Nanobody replacements at the surface of a Campylobacterales CZB domain

The nanobody covered a largely helical surface of a CZB domain-containing protein from Campylobacterales, where aromatic and aliphatic side chains lay among charged ones beside a loop. All structures were computed, and every statement about binding is a prediction drawn from a modelled interface rather than a measurement.

Target sequence: MSLAKLDHIIWKVNTYLSVIEGKEVFNFVDYHNCRLGKWYYEGDGKRGFSKVLSYKDLETPHSDVHNATKLIFDVLKSSPEDIKEIEKHLIAMEESSKKVFEVLDKILQEKDETLN

Starting nanobody: DVQLVESGGGLVQPGGSLRLSCAYSGSIYPPDTVDWYRQAPGKERELVAGISRPFLVDADSTNYADSVKGRFTISRDSAKNTVYLQMNSLKPEDTAVYYCNALVFVGIQSYNYWGQGTQVTVSS

Co-folded model of the target and the binder:
Amino acid sequence: MSLAKLDHIIWKVNTYLSVIEGKEVFNFVDYHNCRLGKWYYEGDGKRGFSKVLSYKDLETPHSDVHNATKLIFDVLKSSPEDIKEIEKHLIAMEESSKKVFEVLDKILQEKDETLN
Amino acid sequence: DVQLVESGGGLVQPGGSLRLSCAYSGSIYPPDTVDWYRQAPGKERELVAGISRPFLVDADSTNYADSVKGRFTISRDSAKNTVYLQMNSLKPEDTAVYYCNALVFVGIQSYNYWGQGTQVTVSS
Repeated sequence: MSLAKLDHIIWKVNTYLSVIEGKEVFNFVDYHNCRLGKWYYEGDGKRGFSKVLSYKDLETPHSDVHNATKLIFDVLKSSPEDIKEIEKHLIAMEESSKKVFEVLDKILQEKDETLN
Repeated sequence: DVQLVESGGGLVQPGGSLRLSCAYSGSIYPPDTVDWYRQAPGKERELVAGISRPFLVDADSTNYADSVKGRFTISRDSAKNTVYLQMNSLKPEDTAVYYCNALVFVGIQSYNYWGQGTQVTVSS
């Protein structure tokens, strides 16, 4: 399991823990400033993977995962009893998370093919 | 409190070589990325080379500015908490103050730490 995928799993676990606790258990970081974001915009992703076909497809699902958590944190502050709204955002987070994993796999596969 | 200390700069003739060192301390976790930047007088600071630990692929990743490819090599000795920049075939245009920068994650928060810089002068 790559660190990219592990970080993503840890993010989701901490979001679920925040829901269980009824409060933020970690400080929010926008999608540009997490490890995947730094890799994508400033780091080795940009430098070494930017020509990979699926590379550009990562940004939207990645930002959607972060935005879903931000919306959950907003609900936890204003109306933590609104379980339906929290569930809505958790579903959005999971759908976007699946896409992130799919795109990361495609990026890695396409990079390996260009090295052949 | 993370500290970076550069060393290995100096005066060298064109065509010569230098090895810069960036020693890092003060963190339980190693840096995710260590970059070398340089800044010549009157110019903007520019990225020279970087080395990152495995993230998407299971291997260290290195990157170089076009102007130094084939002449400079970045490497890491994790046991010594040190990153090296081997600079070969030096040219007068390589004259600059060289800085290392470390990107360190503490949990999900990231921090950039800078060294004080080391002068490299390439002159005949």

Residues are numbered sequentially along each chain, not by an antibody scheme. In the starting design, Phe55 and Leu56 of CDR2 lay against a patch around target Trp39. In CDR3, Phe105 rested on target Cys34, Arg35 and Lys38, and Ile108 on target Phe26 and Val29. Asp32 and Asp35 of CDR1 formed salt bridges with target Arg35 and Arg47, respectively, while binder Ser52, Ser61 and Asn63 were hydrogen-bonded to target Asp44.

The Asp35→Ser + Arg53→Ile + Ile108→Leu mutant was predicted to bind much more weakly than the starting design. It removed a like-charge pairing with target Arg35, but also the carboxylate that paired with target Arg47, and it reshaped the side chain on target Phe26. The mutant could not be placed reliably on the target, and no single replacement could be blamed.

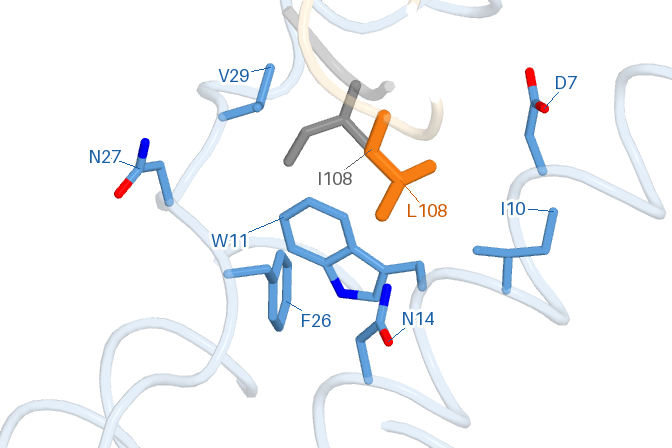
Ile108→Leu near target Trp11, Phe26 and Val29, with the old side chain in gray, the new one in orange and target residues in blue. Only one of the repeated predictions is pictured each time, with dashes for its possible hydrogen bonds; the text goes by what most predictions agree on, which may be fewer bonds.

Phe105→Pro was predicted to weaken binding greatly. No dependable complex emerged, but proline lacks the aromatic ring that had covered target Cys34, Arg35 and Lys38, and it may also have distorted the CDR3 backbone.

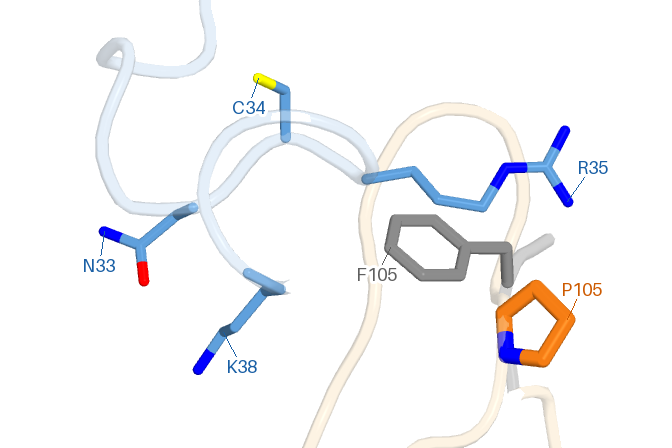
Phe105→Pro beside target Cys34, Arg35 and Lys38.

With Ser52→Val + Leu56→Val, the modelled interface deteriorated sharply. A branched, nonpolar group replaced the hydroxyl facing target Asp44, and the side chain reaching target Trp39, Phe49 and Leu104 was shortened. The resulting arrangement was too uncertain to show which change mattered.

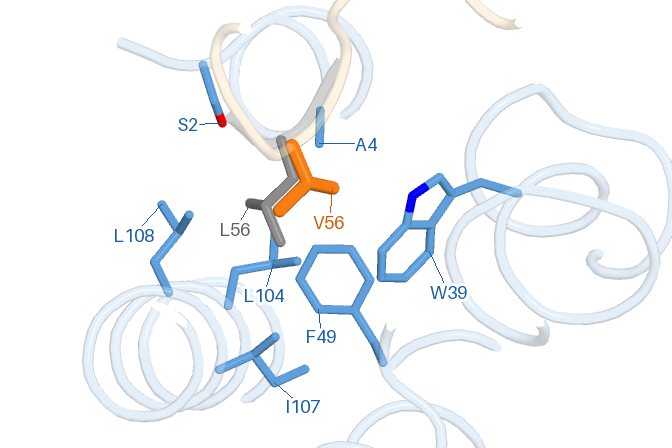
Leu56→Val among target Trp39, Phe49 and Leu104.

The Phe105→Glu mutant was expected to be a far weaker binder. A carboxylate might seem suited to target Arg35 and Lys38, yet no credible binding geometry was found. These basic residues have long hydrocarbon stems, which probably served here as a packing surface for the ring.

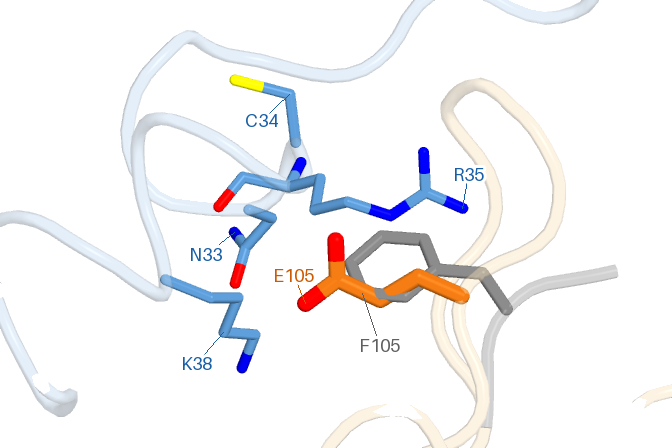
Phe105→Glu, laid onto the earlier design's pose, with target Cys34, Arg35 and Lys38.

Thr33→Ile + Val104→Ile + Ser110→Gly left predicted binding about the same. Ile33 only grazed target Gly43, position 104 still had no stable contact, and Gly110 brushed target Asn33, where serine had also brushed Lys38. The hydrogen bond from binder Ser52 to target Asp44 disappeared without evident cost. The starting design remained the best design so far.

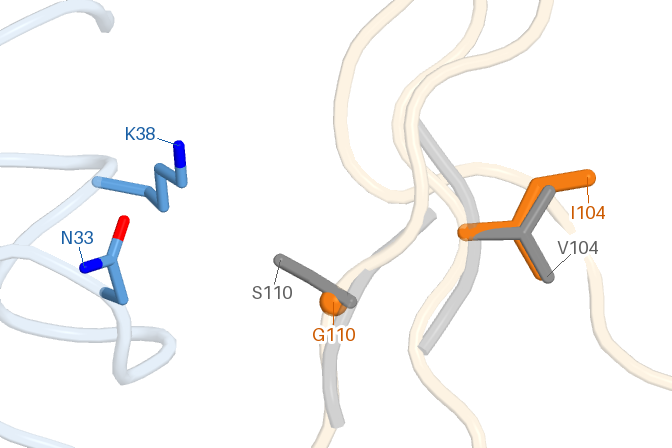
Ser110→Gly and Val104→Ile with target Asn33 and Lys38.

For Phe105→Tyr + Ser110→Gly, the prediction was much weaker binding, and the new contacts could not be established. Because Gly110 had been tolerated in the preceding mutant, the added hydroxyl near target Cys34, Arg35 and Lys38 was the likelier cause, although it was not tested alone.

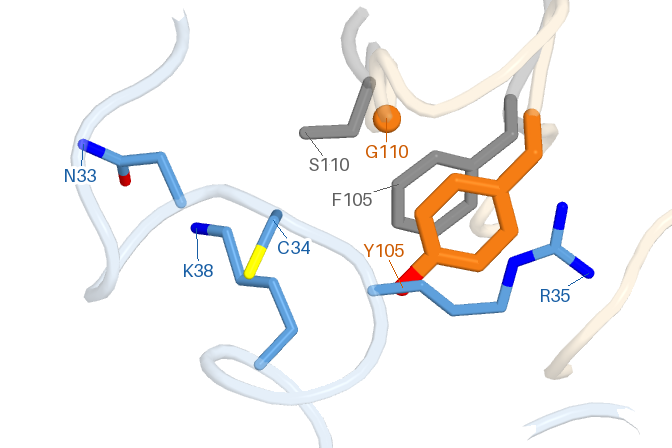
Phe105→Tyr and Ser110→Gly beside target Asn33, Cys34, Arg35 and Lys38.

Ile108→Leu + Ser110→Pro was predicted to strengthen binding, and this mutant became the best design so far. Leu108 kept target Phe26 but exchanged Val29 for Asp7, Ile10 and Trp11 on a target helix, while Pro110 settled against target Asn33. Binder Gln109 gained a hydrogen bond to the backbone of target Asn27, and binder Asn63 one to target Arg47. The Ser52 bond to target Asp44 and the backbone bonds of binder Phe55 were lost. Proline may have steadied the loop while leucine reached farther, but their effects were not separated.

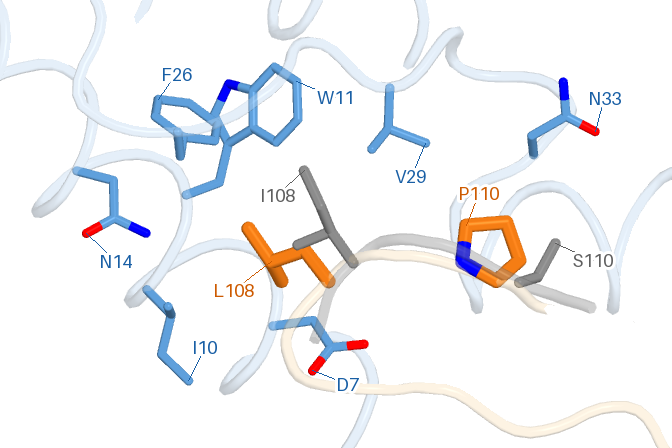
Ile108→Leu and Ser110→Pro with target Asp7, Ile10, Trp11, Phe26 and Asn33.

On that background, Leu108→Ile + Pro110→Val made the modelled interface deteriorate severely. Both replacements put β-branched residues where the loop had met target Trp11 and Asn33. They may have changed its shape, but no trustworthy complex was available to confirm this.

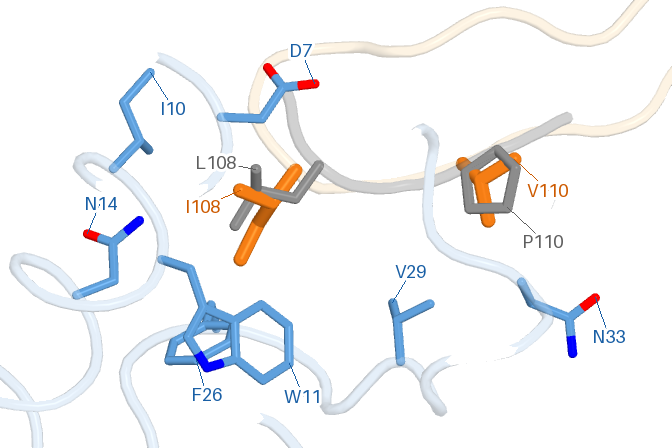
Leu108→Ile and Pro110→Val near target Ile10, Trp11, Phe26 and Asn33.

The Leu103→Glu mutant was predicted to bind far more weakly. Glutamate still lay against target Lys38, as leucine had, and even added a salt bridge to it, while binder Asn63 lost its hydrogen bond to target Arg47. The new ion pair may not have repaid the cost of drawing a carboxylate out of water.

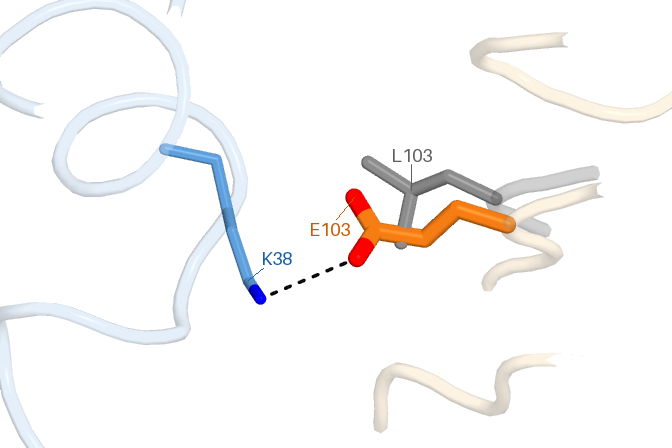
Leu103→Glu next to target Lys38.

With Phe55→Glu, the modelled interface improved, and the replacement was carried forward. Glutamate gave up the ring's contacts with target Arg35 and Leu36, kept Ala4 and Trp39, and formed hydrogen bonds to target Ser2 and the Ala4 backbone. Binder Arg53 also came to rest on target Leu3. The start of a helix exposes backbone amides and often favors a negative charge, which may explain why an acid suited this spot.

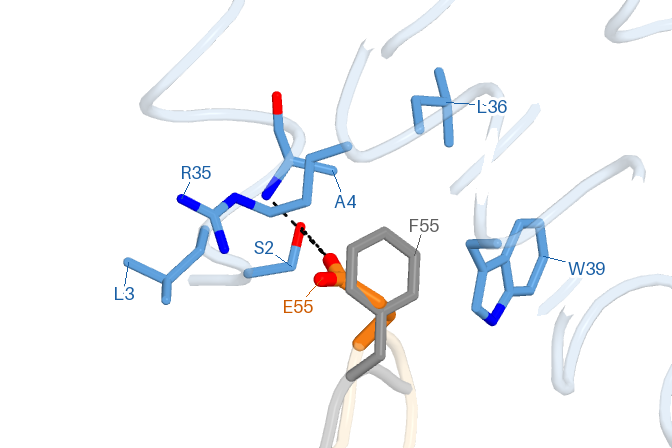
Phe55→Glu among target Ser2, Ala4, Arg35 and Trp39.

Asp32→Asn + Leu103→Ile + Leu108→Val was expected to give a much weaker binder. It neutralized the partner of target Arg35, altered the branching next to target Lys38 and shortened the side chain on target Ile10, Trp11 and Phe26. Any of these could have contributed, and the nanobody's position was left unresolved.

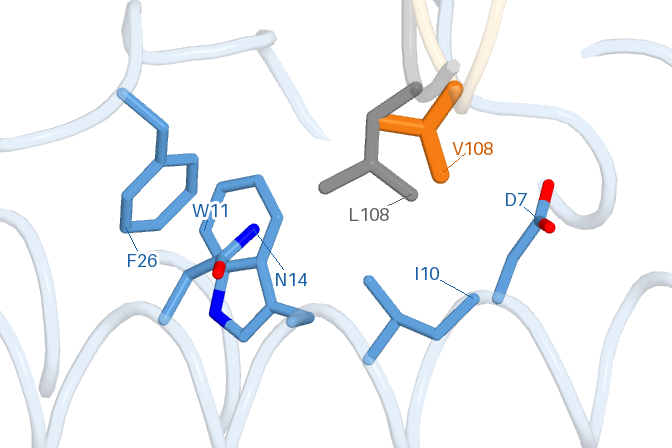
Leu108→Val, laid onto the earlier design's pose, with target Ile10, Trp11 and Phe26.

The Glu55→Phe + Val104→Ile + Leu108→Phe mutant was predicted to bind more tightly and took over as the best design so far. Phe55 recovered its packing on target Arg35 and Leu36 and its backbone hydrogen bonds with target Leu3 and Ala4. Phe108 lay against target Ile10, Trp11 and Phe26, reaching Asn14 instead of Asp7, whereas Ile104 made no lasting contact. Binder Gln109 added a hydrogen bond to the backbone of target Phe28, and binder Phe105 and Pro110 gained packing against target Lys38, though binder Ser61 lost its packing against target Asp44. Since position 55 had merely reverted, a ring at 108 among aromatic neighbors was a plausible source of the gain, but it was not isolated from Ile104.

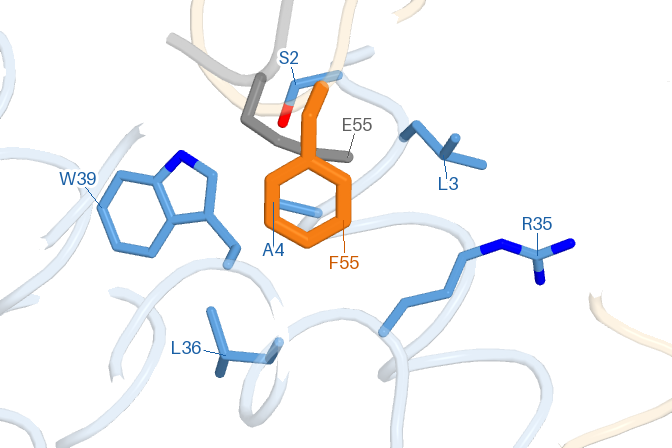
Glu55→Phe with target Leu3, Ala4, Arg35, Leu36 and Trp39.

Phe108→Tyr was predicted to weaken binding. Tyrosine formed hydrogen bonds to target Asn14 and the backbone of Ile10 and Trp11, but its packing moved from Ile10 and Asn14 toward Val29. The polar bonds apparently did not compensate for the altered fit and the burial of a hydroxyl.

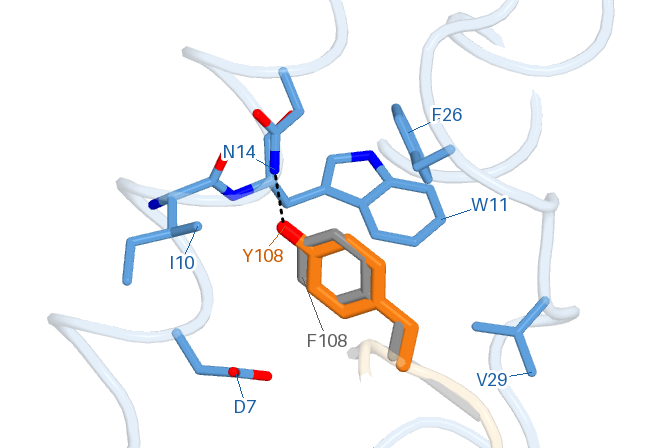
Phe108→Tyr among target Ile10, Trp11, Asn14, Phe26 and Val29.

After Arg53→Tyr + Pro110→Tyr, the modelled interface deteriorated greatly. Arginine had touched target Leu3, and proline had fitted against target Asn33 and Lys38. A bulky ring at 110 might have crowded that surface, but this paired change gave no reliable structure in which to check.

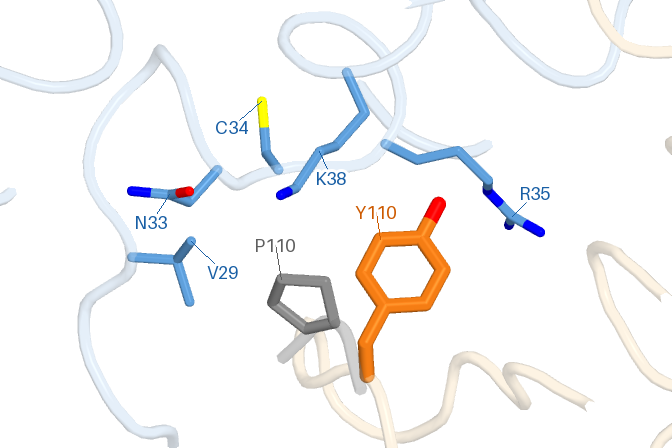
Pro110→Tyr near target Val29, Asn33 and Lys38.

The Phe105→Trp mutant was expected to be a much weaker binder. Tryptophan retained the contacts with target Cys34, Arg35 and Lys38, but binder Leu103 came away from Lys38, and binder Gln109 lost its bonds to the backbone of target Asn27 and Phe28. The larger ring seemed to fit only by displacing the rest of CDR3.

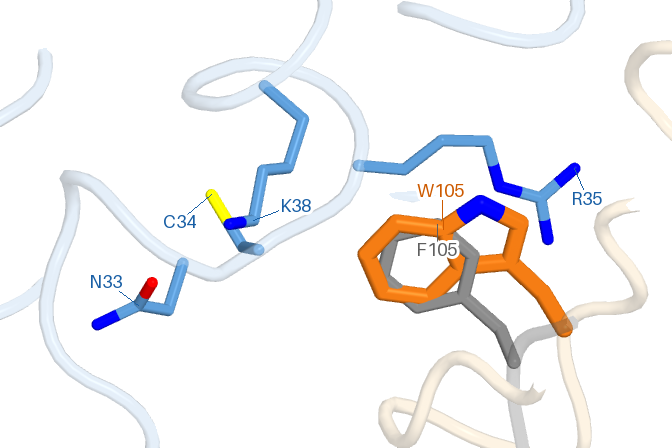
Phe105→Trp beside target Cys34, Arg35 and Lys38.

With Arg53→Asn, the nanobody was predicted to bind more weakly. The replacement removed a positive charge close to target Arg35, but asparagine lost the packing on target Leu3 and found no other steady partner. A large side chain here may have mattered more than relief of the repulsion.

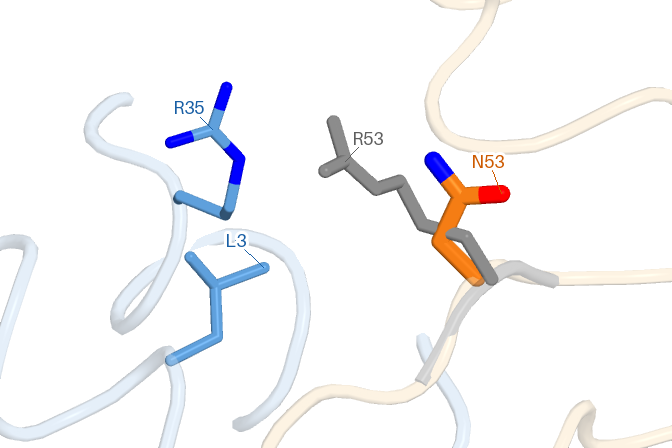
Arg53→Asn with target Leu3 and Arg35.

Phe108→Ile + Pro110→Gly was predicted to weaken binding sharply. Ile108 touched target Trp11, Phe26 and Val29 but no longer Ile10 or Asn14, and Gly110 merely skimmed target Asn33. Binder Gln109 lost its bonds to the target backbone and binder Arg53 left target Leu3, although binder Leu56 gained contact with target Leu108. Smaller side chains and a more flexible backbone probably loosened CDR3 together.

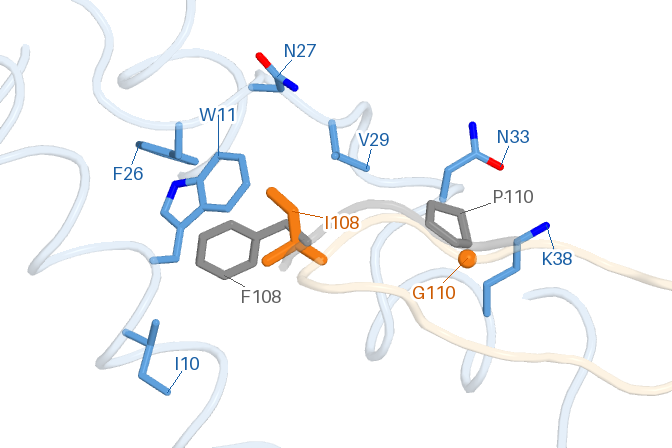
Phe108→Ile and Pro110→Gly with target Ile10, Trp11, Phe26, Val29, Asn33 and Lys38.

For Pro54→Ala + Leu103→Ile, a far weaker binder was expected. Position 54 stayed in only marginal contact with target Leu3, while Ile103 lost leucine's hold on target Lys38. Binder Phe108 shifted from target Asn14 to Val29, and binder Gln109 lost its bond to target Asn27. Either the disturbed CDR3 packing or a less rigid CDR2 could have been responsible.

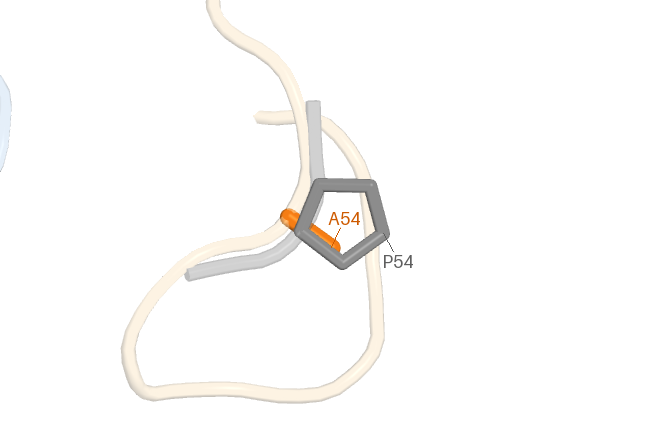
Pro54→Ala, with no target residue close enough to be drawn.

Arg53→Tyr + Leu56→Val left the modelled interface about as favorable as before and was not carried forward. Tyr53 lost the contact with target Leu3, Val56 kept target Trp39 and Leu104 while trading Phe49 for Leu108, and binder Phe55 gained target Asp7. This tolerance suggested that Ser52→Val and Pro110→Tyr had been the more damaging members of their earlier pairs, although different backgrounds or compensation could not be excluded.

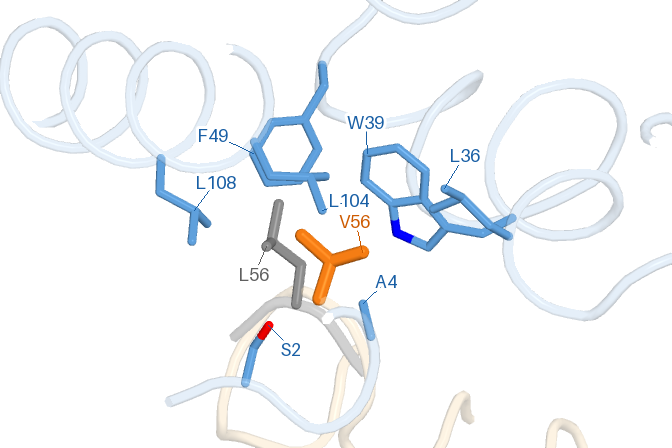
Leu56→Val among target Trp39, Phe49, Leu104 and Leu108.

The best design overall carried Val104→Ile + Ile108→Phe + Ser110→Pro relative to the start. It was predicted to bind much more tightly than the starting nanobody, and its interface was modelled with confidence.

Final nanobody: DVQLVESGGGLVQPGGSLRLSCAYSGSIYPPDTVDWYRQAPGKERELVAGISRPFLVDADSTNYADSVKGRFTISRDSAKNTVYLQMNSLKPEDTAVYYCNALIFVGFQPYNYWGQGTQVTVSS

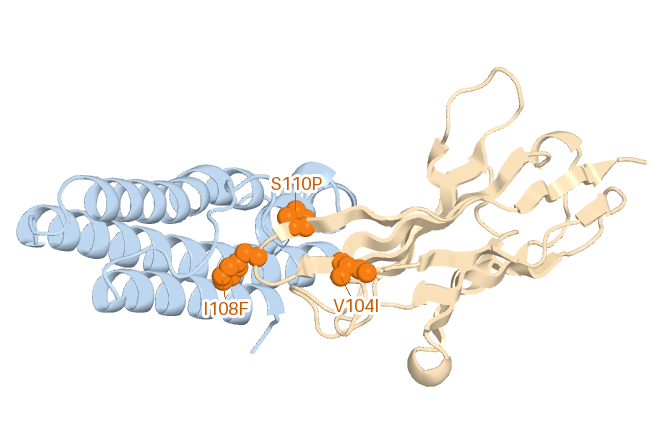
The whole final complex, with the target in pale blue, the binder in pale orange and side chains that differ from the start as orange spheres.

Taken together, the predictions favored closely fitted, mostly nonpolar packing by CDR3. Binder position 105 called for phenylalanine against target Cys34, Arg35 and Lys38, with leucine at 103 also on Lys38. The preferred loop placed phenylalanine at 108 among target Ile10, Trp11, Asn14 and Phe26, and proline at 110, with binder Gln109 between them bonded to the target backbone. Position 104 made no steady contact with either valine or isoleucine.

In CDR2, the models accepted phenylalanine or glutamate at 55 near the start of the target's first helix, and favored an aliphatic residue at 56 against target Trp39 and a large side chain at 53. The best design also kept binder Asp32, Ser61 and Asn63 against target Arg35, Asp44 and Arg47, respectively, though none was varied alone. The predictions argued against acids at 103 or 105, larger or hydroxylated rings at 105 and tyrosine at 108. In CDR3, an added salt bridge or hydrogen bond was no substitute for a nonpolar side chain that fitted.